Engineer: The target is 2-phospho-L-lactate guanylyltransferase: MQATSYTYDPETRSGSVLLDDGTPVEFDAAAFDAGGLRLLRPGQRVRIETEGAGGSLRITLVTLQTL

The starting antibody Fv, numbered sequentially along each chain, is: VH: EVQLVESGGGVVQPGRSLRLSCAASEFTFKDYHMHWVRQAPGKGLEWVALIRYDGDVKYYADSVKGRFTISRDNSKNTLYLQMNSLRAEDTAVYYCARDGYDDKGSGYYMDVWGQGTTVTVSS VL: EIVMTQSPAFMSATPGDKVNISCKASQDVDIDVNWYQQKPGEAAIFIIQEASKLAPGISPRFSGSGYGTDFTLTINNIESEDAAYYFCLQTLFVSDTFGGGTKVEIK

Structure prediction before any mutation:
Amino acid sequence: MQATSYTYDPETRSGSVLLDDGTPVEFDAAAFDAGGLRLLRPGQRVRIETEGAGGSLRITLVTLQTL
Amino acid sequence: EVQLVESGGGVVQPGRSLRLSCAASEFTFKDYHMHWVRQAPGKGLEWVALIRYDGDVKYYADSVKGRFTISRDNSKNTLYLQMNSLRAEDTAVYYCARDGYDDKGSGYYMDVWGQGTTVTVSS
Amino acid sequence: EIVMTQSPAFMSATPGDKVNISCKASQDVDIDVNWYQQKPGEAAIFIIQEASKLAPGISPRFSGSGYGTDFTLTINNIESEDAAYYFCLQTLFVSDTFGGGTKVEIK
């Protein structure tokens, strides 16, 4: 699933992404660390892995989208 | 001037351990992330490990993961590299380096390097 | 792991030349490429941050450009003191990776 990076806090290694419909979804340090990035900048296109749906949607991995 | 001085290098047999130290001075050590970088004889640079300023986050190159441990003692302004299960391919000059931030807080770079300490693993 | 491929591995230049060194990433690393200069027997010196930001105290003869996968270090009006190895480094993905290096000699 694709999204756009919205916020990232390097202290907590957590943040949020915007889904293509503009819905913000948060990610925690475990999801960030699973993606292998040292940092994430706002506006970067990301690949996310998720569990659940709608209001229970949870990000389990965030990384840059591979071309 | 900012200074980083490595020590603890030497000649060891494969399978043995060494602990490297890096003494830091002339800056607030506890505010900076720190790196180890190595260079095999006649070869290029290889990044080895990174530790966050507080010691809570650590990253390792795949070539050393599970064998090397980066650590720091902020009360002594000292960075460490514990190298276990040493192999011939670990033979290198080992540098410590300070991670500088730009004022945006987004980019990483190694702005100050030590002079290095030599580790030789001879079979 | 991200592979950084530098070219050329070696070049010889004449004082006053403009020199370009290429660094190509195996995948998109955004702008997270730094450049380092290393003279024989010395530690490396930081010269370029985030593809294009000149480090403090480094001659403006050095410049950098690129994003994504293709990066270039440029040395304008090369001088004899610029003879060194040059390395790119990506810092976006853990297991930061150096390029293989480019040796620059001055005739």

Analyst: Every complex here is a computed model, so structures and binding outcomes alike are predictions, not measurements.

Engineer: The first mutant combines heavy-chain D54T and Y108S. D54 has no stable target contact, while Y108 rests against target R38 and L39. What happens?

Analyst: Predicted binding is essentially unchanged, so the starting design remains the baseline. T54 makes no stable contact either, and S108 hydrogen-bonds to target R38. That bond may offset the lost ring packing, though the two changes cannot be separated.

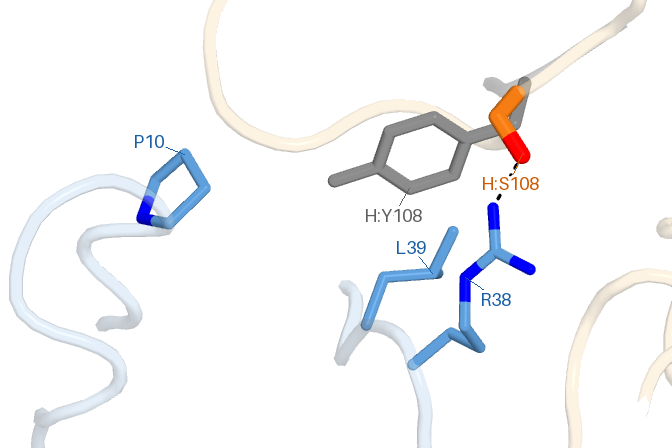
Heavy-chain Y108S near target P10, R38 and L39, with the old side chain gray, the new one orange and target residues blue. In every panel, a dashed line is a polar contact in that particular model; the description keeps to bonds found in a majority of the models.

Engineer: Heavy-chain Y53 hydrogen-bonds to target E11. What does Y53K do?

Analyst: It is predicted to strengthen binding and becomes the baseline. K53 forms a salt bridge with target E11, and a positive charge probably suits that carboxylate better than a neutral hydroxyl does. The gain comes despite heavy-chain D99 losing its salt bridge to target R38.

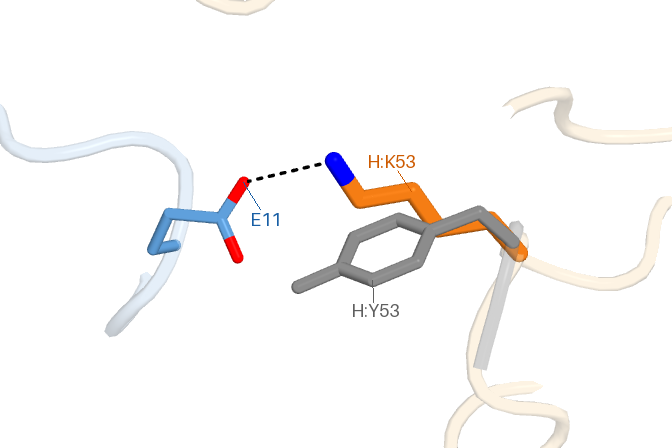
Heavy-chain Y53K beside target E11.

Engineer: What about light-chain D30Q, L92I and V94T together? D30 salt-bridges target R41 and hydrogen-bonds to Q44. L92 lies against target L37, L39 and L64, and the backbones of L92 and V94 bond to those of target R38 and G36, respectively.

Analyst: Predicted binding is improved, and all three carry forward. Both backbone bonds survive. Q30 now meets target L64, I92 touches target L39, and T94 packs against target G36 and adds a backbone hydrogen bond with R38. Light-chain F93 gains one with target R38 too. The extra bonding may outweigh the lost salt bridge, but no single change can take the credit.

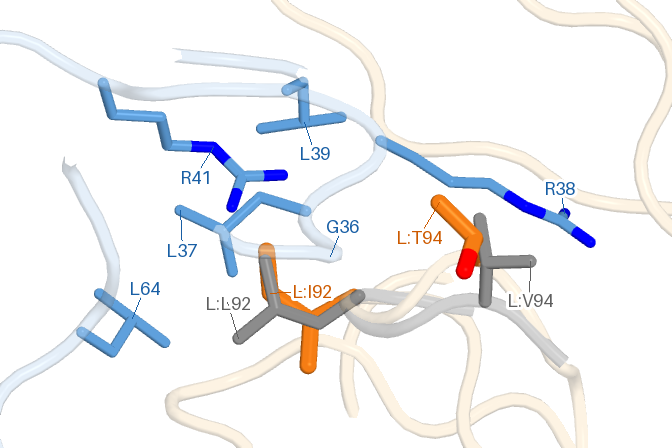
Light-chain L92I and V94T with target G36, L37, R38, L39, R41 and L64.

Engineer: Besides that backbone bond, light-chain F93 leans on target L37. How does F93V fare?

Analyst: This change is predicted to strengthen binding, so it joins the baseline. V93 only grazes target G36, L37, R38 and L67, so the contacts do not explain the gain. Perhaps a compact, branched side chain fits this loop better.

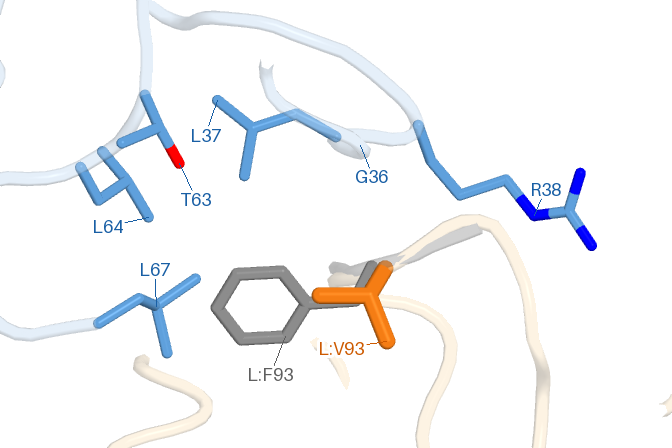
Light-chain F93V among target G36, L37, R38, T63, L64 and L67.

Engineer: Light-chain I31 packs against target R41. Does I31L matter?

Analyst: Predicted binding is reduced, and I31 stays. L31 hardly reaches target R41. The two side chains are isomers, so the position of the branch probably matters for packing against the arginine.

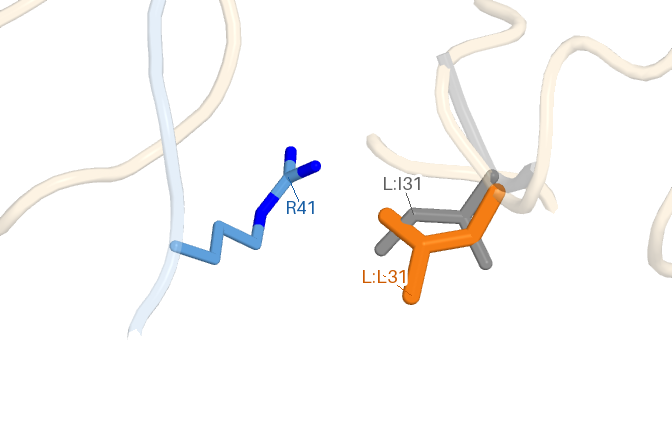
Light-chain I31L beside target R41.

Engineer: Heavy-chain Y101 sits against target P10. What follows from Y101S?

Analyst: Predicted binding stays about the same, and the baseline keeps Y101. Serine makes no lasting target contact, which suggests that the ring's contact with the proline adds little or is compensated elsewhere.

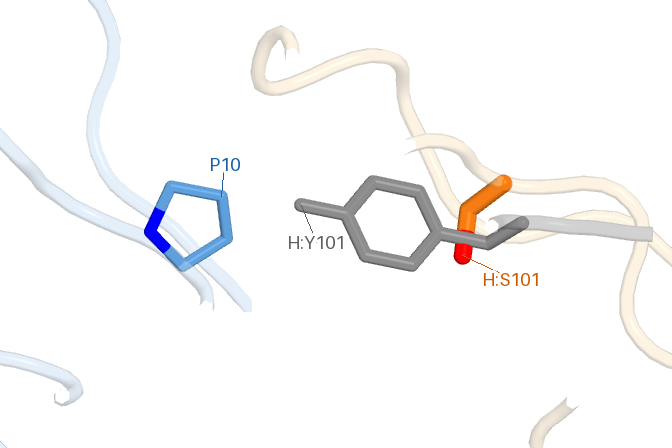
Heavy-chain Y101S near target P10.

Engineer: Take heavy-chain K104P with light-chain I31A and V93F. K104 has no stable contact, I31 packs against target R41, and V93 skims target G36, L37, R38 and L67.

Analyst: That mutant is predicted to weaken binding greatly and is set aside. P104 meets target P10 and F93 regains target L37, but A31 loses target R41. Undoing the favorable F93V probably contributes, although the three effects are mixed together.

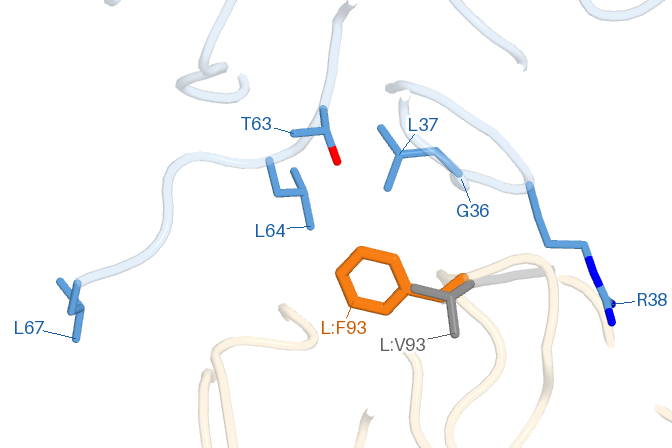
Light-chain V93F among target G36, L37, R38, T63, L64 and L67.

Engineer: And light-chain E50Q with T94Y? E50 salt-bridges target R41, while T94 rests on target G36 and has backbone hydrogen bonds with both G36 and R38.

Analyst: Predicted binding is sharply reduced, so neither is kept. Q50 only brushes target R41. Y94 retains the backbone bond to target G36, packs against L37 and R38, and hydrogen-bonds to R38. Removing a charged partner of target R41 is a plausible cause, but the bulky tyrosine could also be costly.

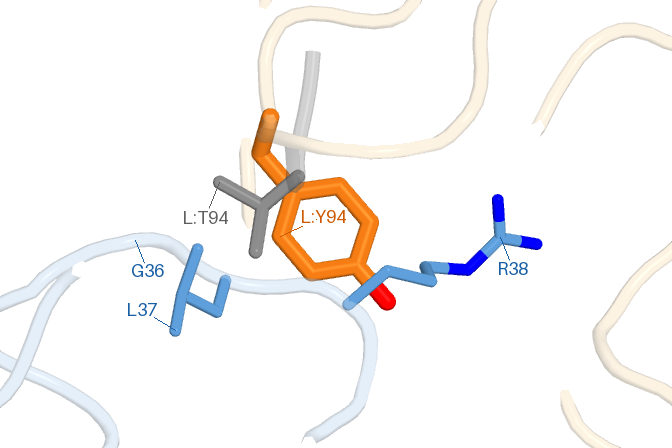
Light-chain T94Y with target G36, L37 and R38.

Engineer: Suppose heavy-chain K53P comes with light-chain I31V and T94P. K53 pairs with target E11, I31 touches target R41, and T94 bonds to target G36 and R38.

Analyst: Predicted binding is greatly reduced, and the baseline stands. The model finds no reliable placement for this mutant, so its contacts are unknown. Proline restricts the backbone and lacks an amide hydrogen, so it could disturb either loop, and K53P also removes the charge facing target E11.

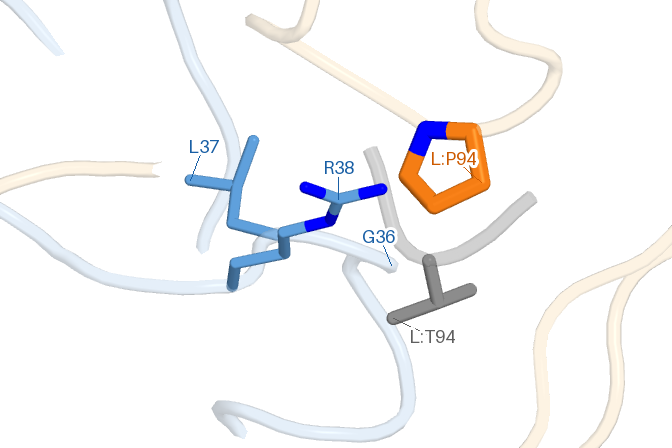
Light-chain T94P with target G36, L37 and R38.

Engineer: In the baseline, light-chain I92 touches target L64 and bonds backbone to backbone with R38. What does I92F give?

Analyst: It is predicted to weaken binding substantially, so isoleucine remains. F92 keeps the backbone bond and contacts target L37, L64 and L67, so lost contacts are not the explanation. The ring may fit awkwardly among those leucines despite touching more of them.

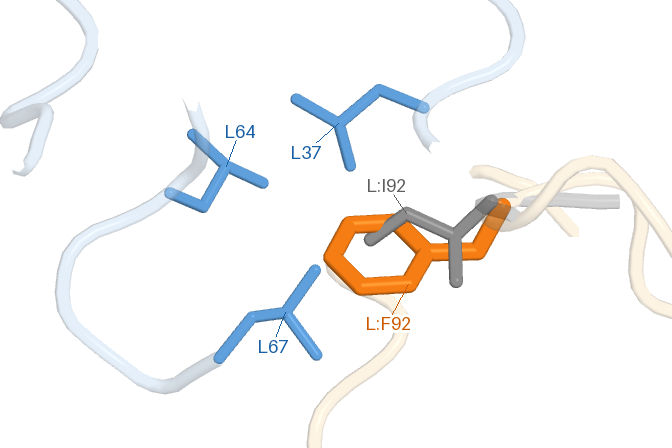
Light-chain I92F among target L37, L64 and L67.

Engineer: Light-chain D32 forms a salt bridge with target R41. What about D32G?

Analyst: Predicted binding is reduced by a wide margin, and D32 is retained. Glycine makes only glancing contact with target R41. This single change points to an important charge pair, though glycine may also loosen the loop.

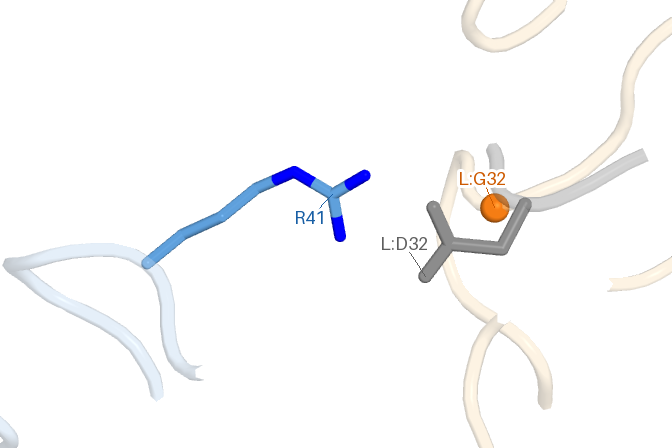
Light-chain D32G beside target R41.

Engineer: Light-chain V93 lightly touches target G36, L37, R38 and L67. How does V93A compare?

Analyst: Alanine is predicted to weaken binding and is not adopted, even though A93 makes a backbone hydrogen bond with target R38. Since valine outperforms both phenylalanine and alanine, intermediate size or branching near the backbone may best support this loop.

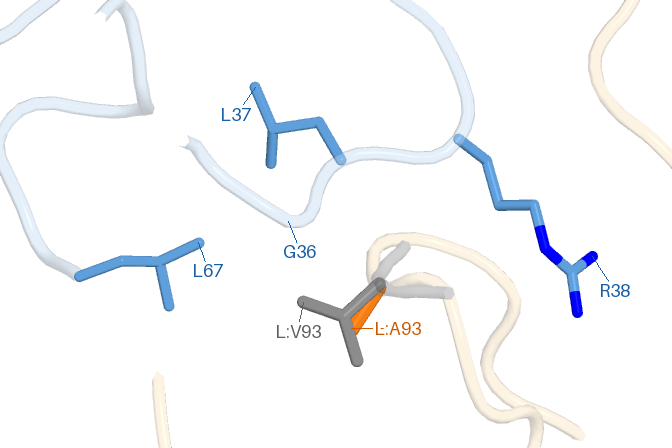
Light-chain V93A with target G36, L37, R38 and L67.

Engineer: Consider heavy-chain Y108W with light-chain D28A and I92D. Y108 lies against target R38 and L39, D28 grazes target T66 and L67, and I92 contacts target L64 and the R38 backbone.

Analyst: Together they leave predicted binding much reduced, and none carries forward. W108 packs against target R38 and bonds to its backbone, while A28 has no stable contact. D92 keeps its backbone bond but loses target L64, and light-chain Q30 loses a hydrogen bond to target Q44. A carboxylate beside a hydrophobic patch is a likely liability, though this mutant does not isolate it.

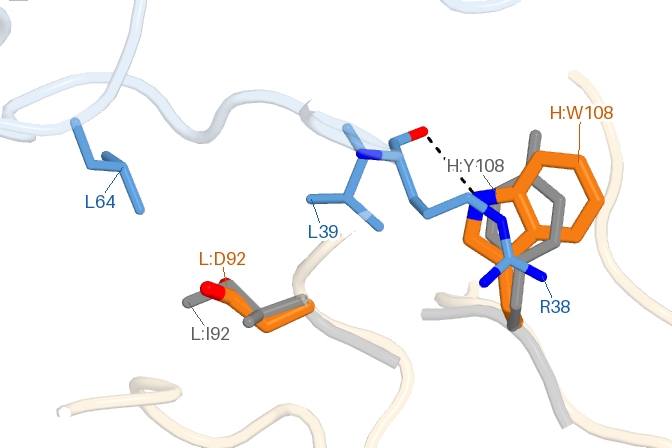
Light-chain I92D and heavy-chain Y108W with target R38, L39 and L64.

Engineer: What does light-chain I31A do alone, given that I31 packs against target R41?

Analyst: Predicted binding is reduced, so the baseline holds. A31 has no lasting target contact, and light-chain T94 loses its packing against target G36 and its backbone bond with R38. As with leucine, alanine apparently cannot reproduce isoleucine's fit against the arginine.

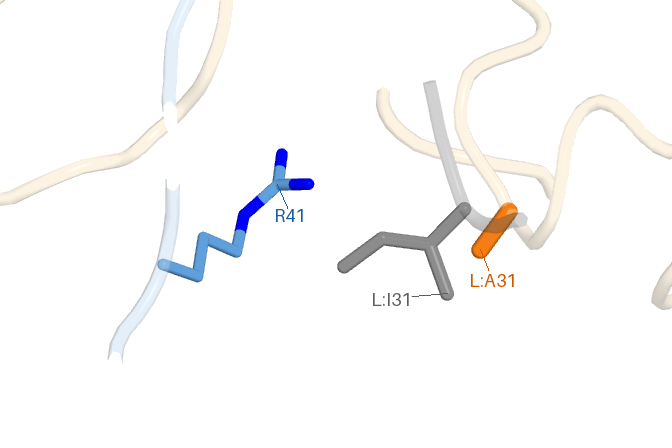
Light-chain I31A beside target R41.

Engineer: How about heavy-chain L50W plus light-chain T91P? L50 rests against target R38, which T91 only brushes.

Analyst: The pair is predicted to weaken binding severely and is dropped. Both new residues touch target R38 much as before, but heavy-chain K53 loses its salt bridge to target E11. Hydrogen bonds also disappear between heavy-chain R52 and target P10, and between light-chain Q30 and target Q44. Added bulk or a stiffer loop may shift the whole fit.

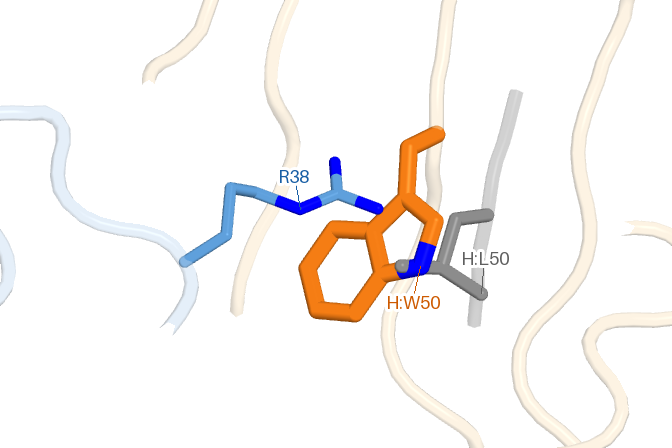
Heavy-chain L50W beside target R38.

Engineer: Heavy-chain Y59 makes faint contact with target D33 and R38. What happens with Y59R?

Analyst: Predicted binding is reduced, and tyrosine stays. R59 only skims target D33, without a salt bridge, and light-chain T94 loses its packing against target G36 and its backbone bond with R38. Another positive charge may be unwelcome so near target R38.

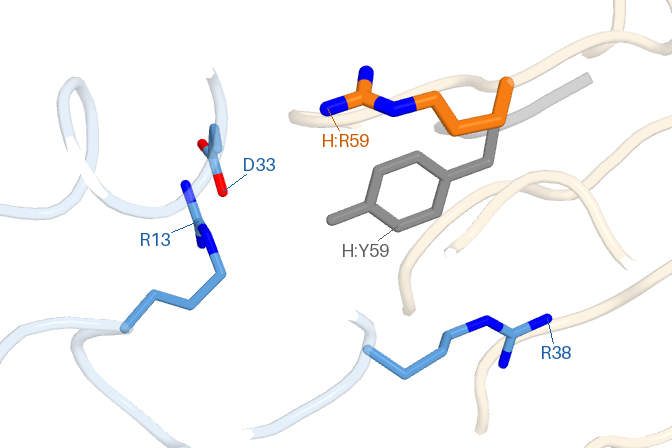
Heavy-chain Y59R with target R13, D33 and R38.

Engineer: And light-chain T94I with D96S? T94 rests on target G36 and has backbone bonds with G36 and R38, while D96 salt-bridges target R38.

Analyst: Predicted binding is improved, and both changes enter the baseline. I94 keeps the backbone bond to target G36 and packs against L37 and R38, while S96 has no stable contact. Heavy-chain Y59 gains a hydrogen bond to target D33, heavy-chain Y101 moves from target P10 to R38, and heavy-chain Y108 loses its packing. The added hydrophobic contact and this rearrangement may outweigh the lost salt bridge, but neither change is tested alone.

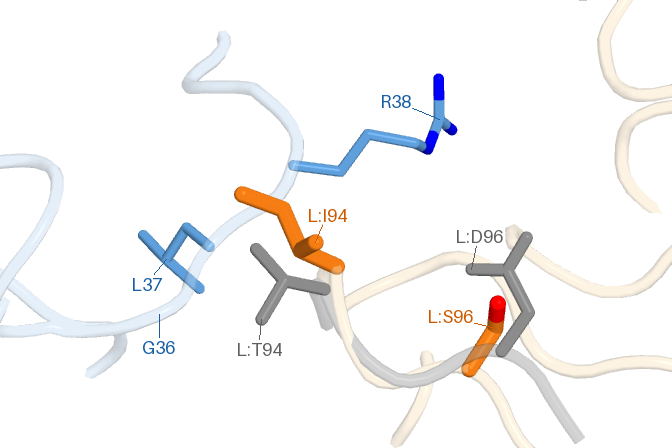
Light-chain T94I and D96S with target G36, L37 and R38.

Engineer: Which design is best overall?

Analyst: That latest baseline, whose predicted binding is greatly improved over the start, with a confidently modeled interface. It carries heavy-chain Y53K and light-chain D30Q, L92I, F93V, V94I and D96S.

Its sequence is: VH: EVQLVESGGGVVQPGRSLRLSCAASEFTFKDYHMHWVRQAPGKGLEWVALIRKDGDVKYYADSVKGRFTISRDNSKNTLYLQMNSLRAEDTAVYYCARDGYDDKGSGYYMDVWGQGTTVTVSS VL: EIVMTQSPAFMSATPGDKVNISCKASQDVQIDVNWYQQKPGEAAIFIIQEASKLAPGISPRFSGSGYGTDFTLTINNIESEDAAYYFCLQTIVISSTFGGGTKVEIK

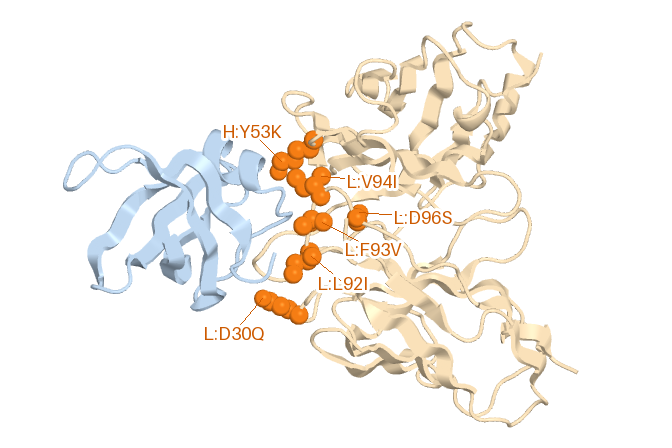
The whole final complex, with the target pale blue, the binder pale orange and side chains that differ from the start as orange spheres.

Engineer: What does this target want from a binder?

Analyst: Around target R41, the predictions favor acidic side chains at light-chain 32 and 50, with isoleucine at 31 packing alongside. Single changes support D32 and I31, while the case for E50 is less direct. In the final model, light-chain D32 also pairs with target R38.

Along target G36 to R38, they favor backbone hydrogen bonds from light-chain 92 and 94, with branched hydrophobic side chains: I92 against target L64, V93 against target G36, and I94 against target L37 and R38. Heavy-chain Y101 and Y109 add aromatic packing around target R38.

Elsewhere, they favor lysine at heavy-chain 53 opposite target E11. Neutral hydrogen-bonding residues complete the site, with heavy-chain Y59 at target D33 and light-chain Q30 at target Q44.

The predictions argue against phenylalanine at light-chain 92 or 93, alanine at 31 or 93, leucine at 31, glycine at 32, and arginine at heavy-chain 59. New prolines and an acid at light-chain 92 are also suspect, though they appear only alongside other changes. Overall, matching shape and well-placed charge seem to matter more to predicted binding than simply adding contacts.